# Shaping a minibinder against the cupin domain of TcmJ

The edge of a β-sheet poses a mixed chemical problem. A partner must satisfy exposed backbone hydrogen-bonding groups while accommodating the nonpolar and charged side chains on either face. Here the edge belongs to the cupin type-2 domain of TcmJ, a tetracenomycin polyketide synthase protein from *Streptomyces glaucescens*, and the partner is a 94-residue minibinder.

Target sequence: HIELAPGESVTEHYHPFSDKYLYLIEGSLVVRVNGEEVRLERDEALFVTRGQRHRIENRGNVPARVV

Starting binder: SRVSPRELKVKLIEILEEGRKKGRLRVGVSREVKGGVKYYTFRFSNGTVLTVKVKNEEEVNALLDELREARSIVEKRNNTLAVAVVDMMIRRVQ

Structure prediction before any mutation:
């Protein structure tokens, strides 16, 4: 599990050899994939194939907890 | 929309192929219980919302069987993103 405080973000990056899986337990996230934003709410998962740049941001006012 | 487990499998495979082409897929799963009957709602990034009503263990198993068939199909197509999505759906139903 990882947690992002309100306003916290993970710098844009990509994984050349593995797919990315995000499952949101609490809070909300905005995920930008190759410049396109996807909003993720509690109990939603986002799957991103390898090699795509992405940035994860908590634009909310509560902690976001991710598996 | 309300669908049978078989209809879910058919629509799911289409959605998973769209996700493969796009390289990403968002999925939400929720469960409601009304009068002892379970309703599983699956929400996808393309706006599709599918609900499956299951009244008992046999109907839950039928839903799981269709999901496992979908998993087998996308696995044989080497759609690893889709396999991960279907595995998550199976875990939420179990």
């Amino acid at each position: 599990h990882i947690e992002l405080a309100p306003g916290e973000s993970v710098t844009e990056h990509y994984h050349p050899f593995s797919d990315k899986y995000l499952y949101l337990i609490e809070g909300s996230l905005v995920v930008r994939v190759n410049g396109e934003e996807v909003r993720l709410e509690r109990d939603e998962a986002l799957f991103v194939t390898r090699g795509q740049r992405h940035r994860i941001e908590n634009r909310g006012n509560v902690p976001a907890r991710v598996v | 929309s309300r669908v049978s487990p078989r209809e879910l499998k058919v629509k799911l495979i289409e959605i998973l192929e769209e996700g493969r082409k796009k390289g990403r897929l968002r999925v939400g799963v929720s469960r409601e219980v009304k009068g002892g009957v379970k309703y599983y709602t699956f929400r996808f990034s393309n706006g599709t919302v599918l609900t499956v009503k299951v009244k008992n263990e046999e109907e839950v198993n039928a839903l799981l069987d269709e999901l496992r068939e979908a998993r087998s199909i996308v696995e044989k197509r080497n759609n690893t993103l889709a396999v991960a999505v279907v595995d998550m759906m199976i875990r939420r139903v179990q």

Structures and outcomes alike are computed: a prediction, not an assay, decides each verdict.

Initially, the binder's first strand pairs with the target backbone, L25 with target F47 and V27 with target A45. Binder R24 forms a salt bridge with target E36, and the binder's third helix lays L81, A84 and V85 over target F47. Each mutant is made from, and compared with, the parent sequence, meaning the best design so far.

## L25Y + L81Y

Were the binder to take on L25Y + L81Y, the predicted result would be weaker binding. In the parent sequence, both leucines meet target F47, L25 through its backbone and L81 by packing. The mutant cannot be placed reliably on the target, so crowding by the tyrosines is only a guess. Both leucines stay.

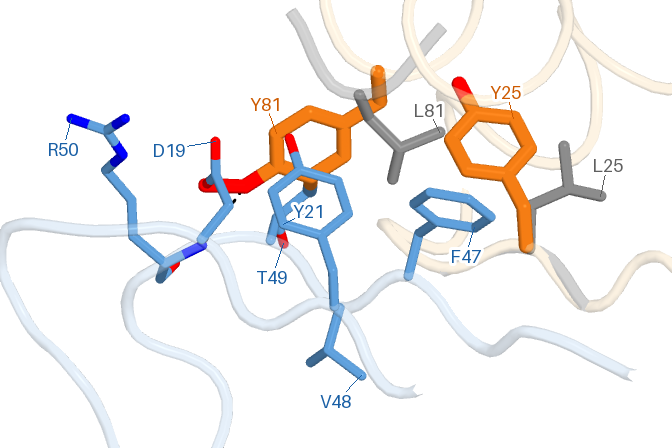
L81Y and L25Y near target D19, F47 and T49, with old side chains gray, new ones orange and target residues blue. Here and below, any dashes link polar atoms that lie close in one sampled model; the discussion ignores those that don't recur across predictions.

## T80S + L81M

The binder bearing T80S + L81M is predicted to outperform the parent sequence. On the third helix, S80 keeps threonine's hydrogen bond to target D19, and M81 covers target F47 and T49 as leucine does. Flexible, unbranched methionine may fit this surface more comfortably, but the contacts change little and neither swap is tested alone. Both are carried forward.

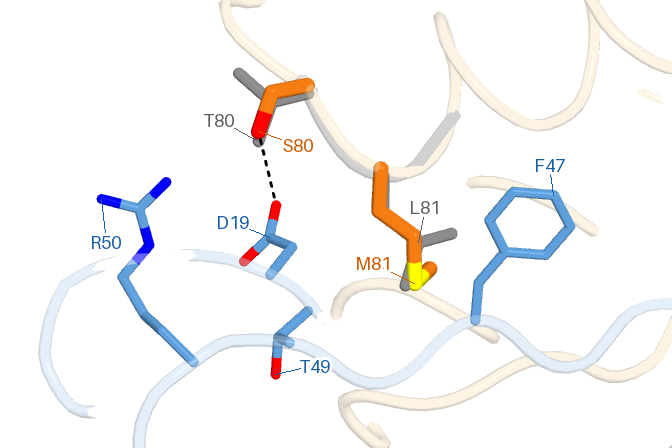
L81M and T80S beside target D19, F47, T49 and R50.

## L25F + V27H + G28Y

With L25F + V27H + G28Y, the binder is a weaker predicted hit than the parent sequence. All three swaps lie on the pairing strand, where L25 and V27 bond to the target backbone and G28 grazes target D43 and E44. Bulky rings might obstruct that pairing, though no dependable arrangement emerges to show it. The swaps are dropped.

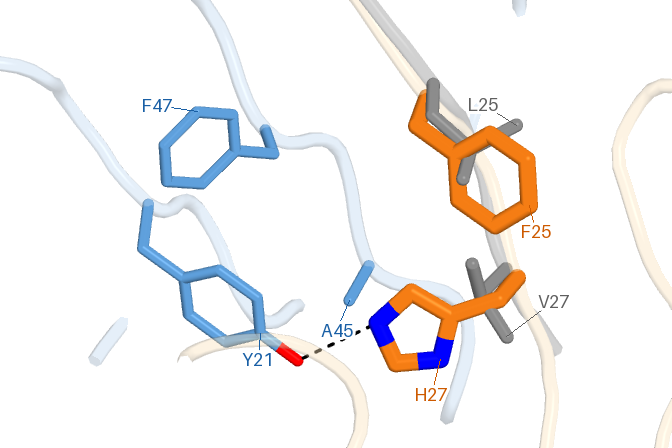
V27H and L25F near target Y21, A45 and F47.

## G23S + R24N + L25Y

Adopting G23S + R24N + L25Y would be expected to weaken binding. Backbone pairing with target T49 and F47 survives, and Y25 adds packing against the latter. However, N24 gives up the salt bridge to target E36 while gaining contact with target L46 and V48. Loop residue S23 lacks glycine's hydrogen bond to target Q52, and binder S80 loses its bond to target D19. The added packing may not repay these polar losses, and the parent sequence stands.

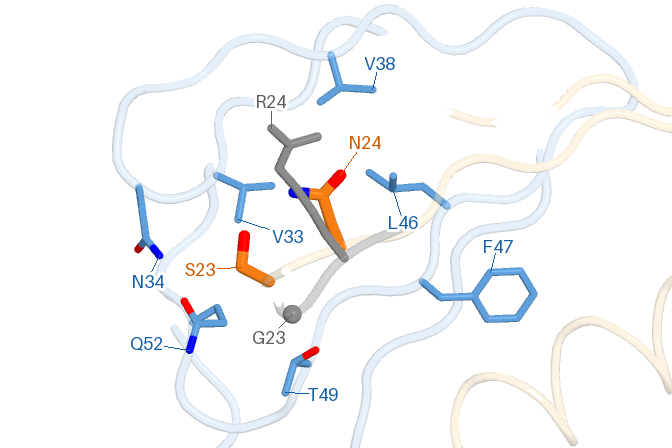
R24N and G23S among target V33, L46, T49 and Q52.

## N46D + E66A

The mutant bearing N46D + E66A probably underperforms the parent sequence in the prediction. Binder positions 46, in a loop, and 66, on the second helix, have no lasting contact with the target before or after. Small shifts elsewhere offer no clear explanation, and neither swap is kept.

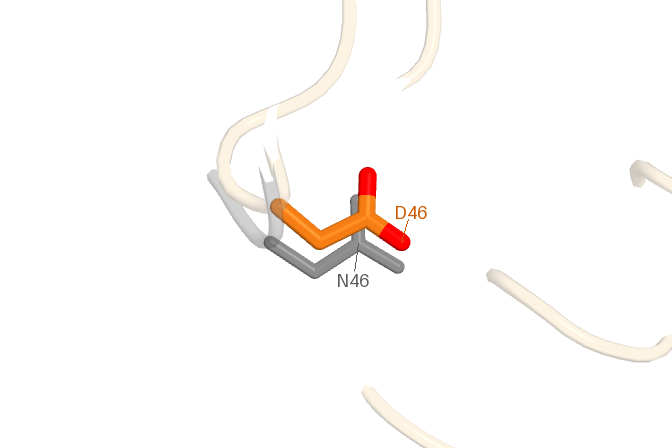
N46D, with no target residue near enough to draw.

## V29H + R92H

With V29H + R92H, the computed hit is comparable to the parent sequence. V29 only brushes target D43, whereas H29 pairs with its backbone and also packs against and hydrogen-bonds to target Y23. Meanwhile, the shorter H92 on the third helix loses arginine's bond to that same tyrosine. Gain and loss may cancel, and the parent sequence is retained.

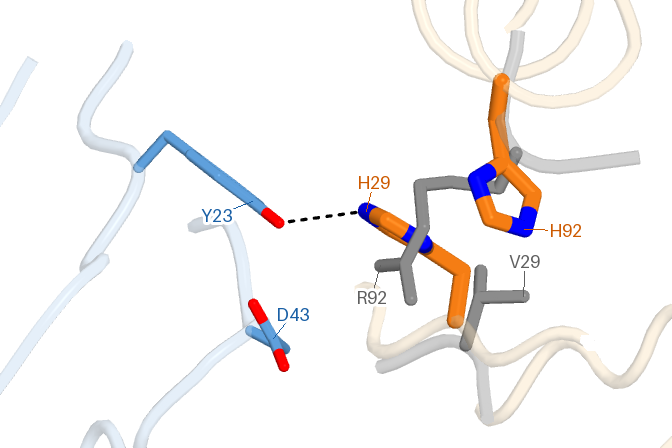
V29H and R92H with target Y23 and D43.

## M88W

Were the binder to take on M88W, the result would be a large improvement in predicted binding. M88, on the third helix, scarcely reaches target A45 and F47. Tryptophan rests against both and extends to target Y23, while binder V27 also gains contact with target F47. The broad indole ring plausibly covers a nonpolar patch that methionine leaves underused. As the only swap, M88W earns the credit and joins the parent sequence.

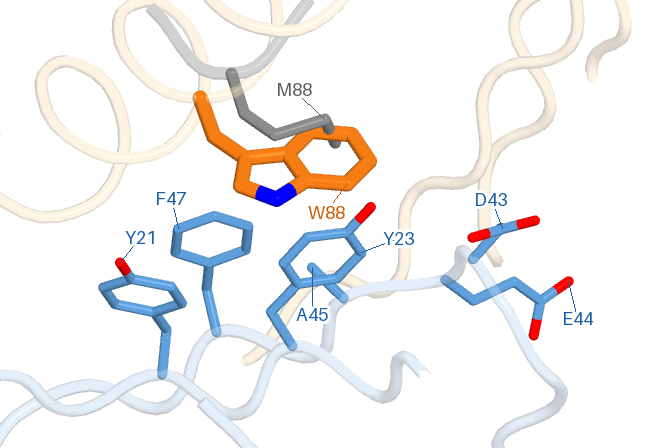
M88W beside target Y21, Y23, A45 and F47.

## R43H + R91W

The binder bearing R43H + R91W is modelled to perform like the parent sequence. On the second strand, H43 turns a glancing contact with target E44 into packing and a hydrogen bond. On the third helix, W91 reaches target Y23, where R91 has no stable partner. Binder R26, however, loses its bond to the backbone of target R39. New contacts need not bring a net gain, and neither swap is adopted.

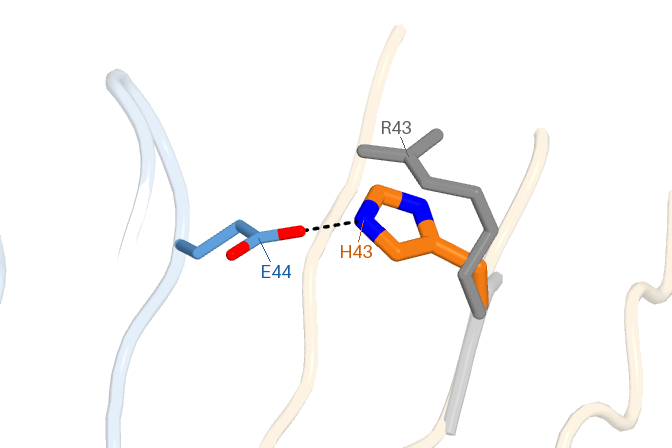
R43H next to target E44.

## R24V

With R24V, the binder is a predicted hit on a par with the parent sequence. Valine loses the salt bridge to target E36, keeps contact with target V33 and adds target L46. Its nonpolar, strand-favoring side chain may compensate for the missing charge pair, which appears dispensable here. R24 stays.

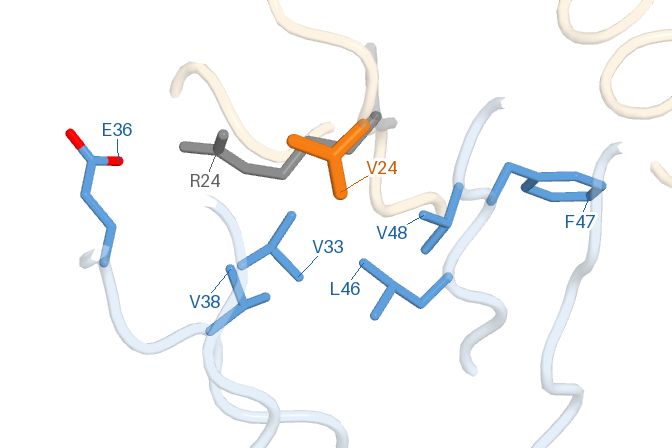
R24V among target V33, E36 and L46.

## L25Y + W88M

Taking on L25Y + W88M would bring a large loss of predicted binding. Y25 keeps its backbone pairing and leans on target F47, but M88 only skims the patch that tryptophan covers, and binder V27 loses its packing against target F47. Undoing M88W likely explains much of the drop, although the tyrosine may contribute. The mutant is discarded.

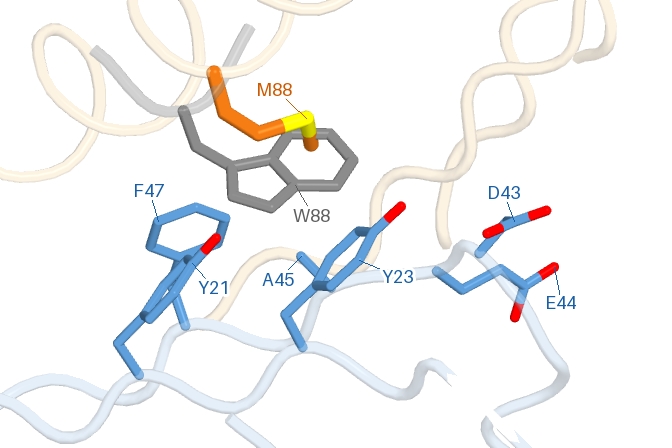
W88M near target Y21, Y23, A45 and F47.

## R43Y

The binder bearing R43Y is predicted to underperform the parent sequence slightly. Tyrosine lies against target E44, which arginine hardly touches. Removing a positive charge near this acidic residue might cost a little, but the earlier mutant containing R43H shows no net penalty, so the cause is uncertain. R43 is retained.

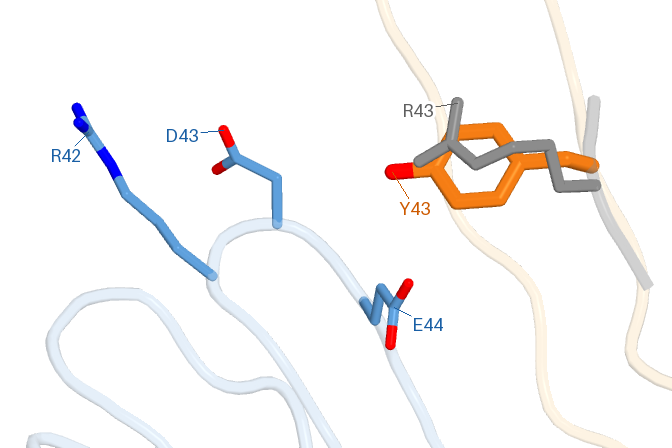
R43Y beside target R42, D43 and E44.

## V60L

With V60L, the modelled hit is comparable to the parent sequence. Neither side chain engages the target from this position on the second helix. Binder R26 trades its bond to the backbone of target R39 for a salt bridge with target E44, without evident benefit. V60 remains.

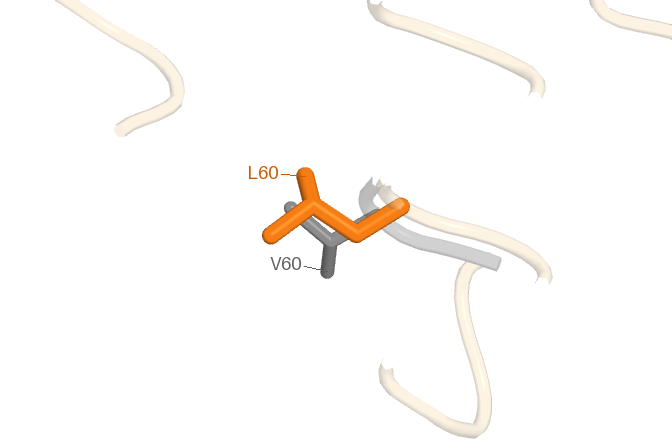
V60L, with no target residue close enough to show.

## R26K + L50A + A84S

Were the binder to take on R26K + L50A + A84S, predicted binding would improve. On the pairing strand, K26 preserves arginine's contacts with target L40 and the backbone of target R39, and adds packing and a salt bridge with target E44. Lysine's shorter reach may suit this arrangement.

S84 sits against target F47 as alanine does, and binder position 50, on the third strand, remains out of contact. Elsewhere, binder S80 gains a hydrogen bond to target R50, and binder R91 to target Y21. The credit cannot be divided, and all three swaps are carried forward.

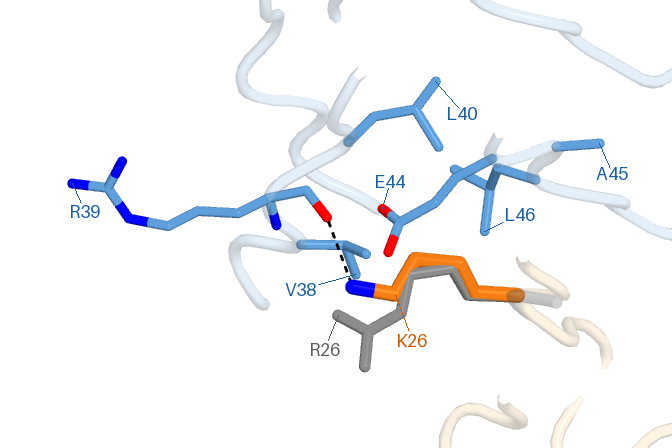
R26K with target R39, L40 and E44.

## W88F

The binder bearing W88F is computed to underperform the parent sequence. W88 now touches target Y21 as well as target Y23, A45 and F47. Phenylalanine holds the others but misses target Y21, which also loses its hydrogen bond from binder R91. Together with the methionine results, this suggests that the patch rewards the full breadth of the indole ring. W88 stays.

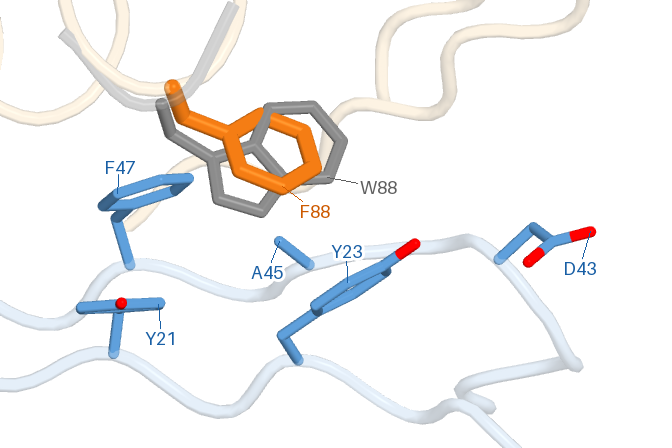
W88F among target Y21, Y23, A45 and F47.

## L25Y + K26R + V27I

With L25Y + K26R + V27I, the binder is a far weaker predicted hit than the parent sequence. Strand pairing persists, but Y25 gains packing against target F47 while I27 loses it. R26 lacks lysine's bond to the backbone of target R39, and binder S80 releases target D19 and R50. A bulkier strand may unsettle the helix, though no single swap can be blamed. None is kept.

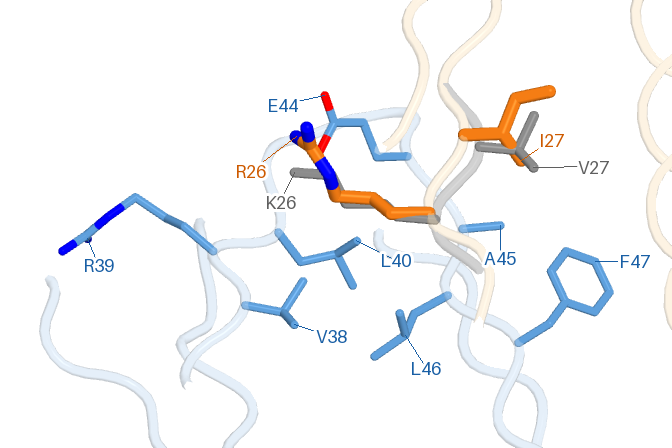
K26R and V27I near target R39, E44, A45 and F47.

## R24V + S84A + R91K

Adopting R24V + S84A + R91K would be expected to reduce binding. V24 again exchanges target E36 for target L46, and A84 still meets target F47. K91 loses arginine's hydrogen bond to target Y21, and binder W88 loses contact with that ring too. Since R24V alone makes little difference in an earlier parent sequence, suspicion falls on the helix swaps, without separating them. The parent sequence stands.

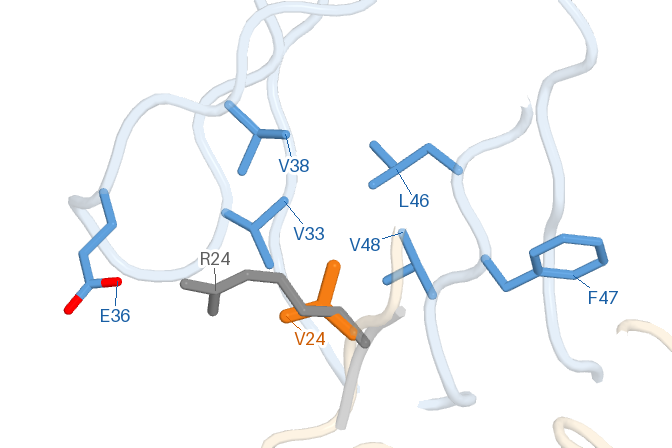
R24V near target V33, E36, V38 and L46.

## E32Y

The binder bearing E32Y is predicted to perform like the parent sequence. Position 32 lies on the binder's first strand beyond the paired stretch, and neither residue makes a lasting target contact. Binder S80 loses its bond to target R50 at no apparent cost. The swap is not adopted.

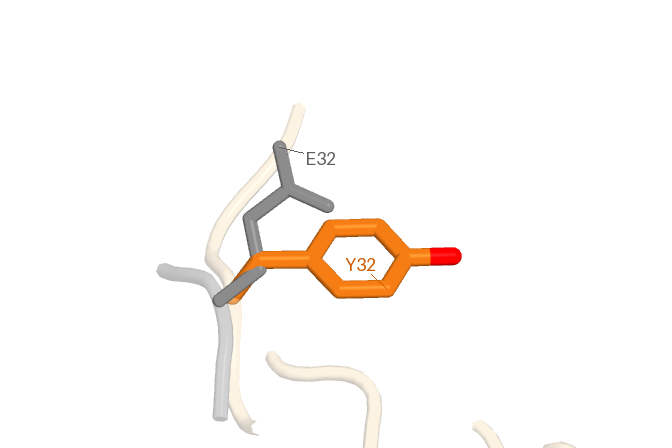
E32Y, with no target residue within drawing distance.

## The resulting design

The best design carries R26K + L50A + T80S + L81M + A84S + M88W. It is predicted to bind far better than the starting design, and its interface is modelled with confidence.

Final binder: SRVSPRELKVKLIEILEEGRKKGRLKVGVSREVKGGVKYYTFRFSNGTVATVKVKNEEEVNALLDELREARSIVEKRNNSMAVSVVDWMIRRVQ

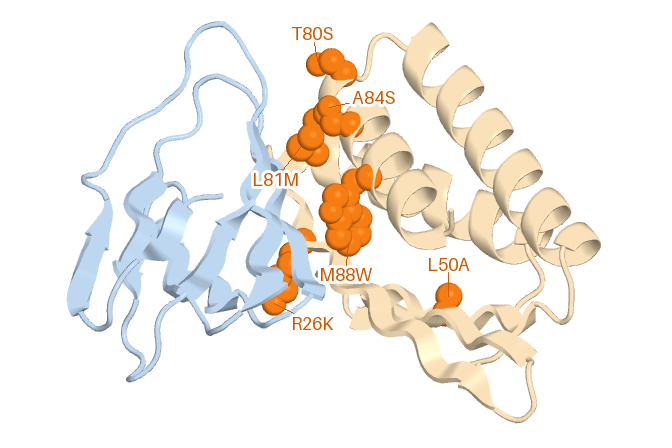
The whole final complex, with the target pale blue, the binder pale orange and side chains that differ from the start as orange spheres.

## What this target wants from a binder

The predictions favor a strand whose positions 25 and 27 pair with the backbone of target F47 and A45, with binder G23 extending the pairing to target T49. Modest aliphatic side chains, L25 and V27, suit this stretch. Between them, K26 reaches both target E44 and the backbone of target R39. Binder position 24 accepts arginine or valine.

On the third helix, the clearest preference is tryptophan at 88, spanning target Y21, Y23, A45 and F47. Binder M81, S84 and V85 also cover target F47, while S80 offers a hydroxyl to target D19 and R91 hydrogen-bonds to target Y21, though none of these is tested alone.

The predictions argue against shrinking binder position 88 or loading the paired strand with bulk. Every mutant with an aromatic residue at binder position 25 fares worse, albeit always alongside other swaps. Changes confined to positions away from the interface, or extra contacts from binder position 43, bring no predicted gain.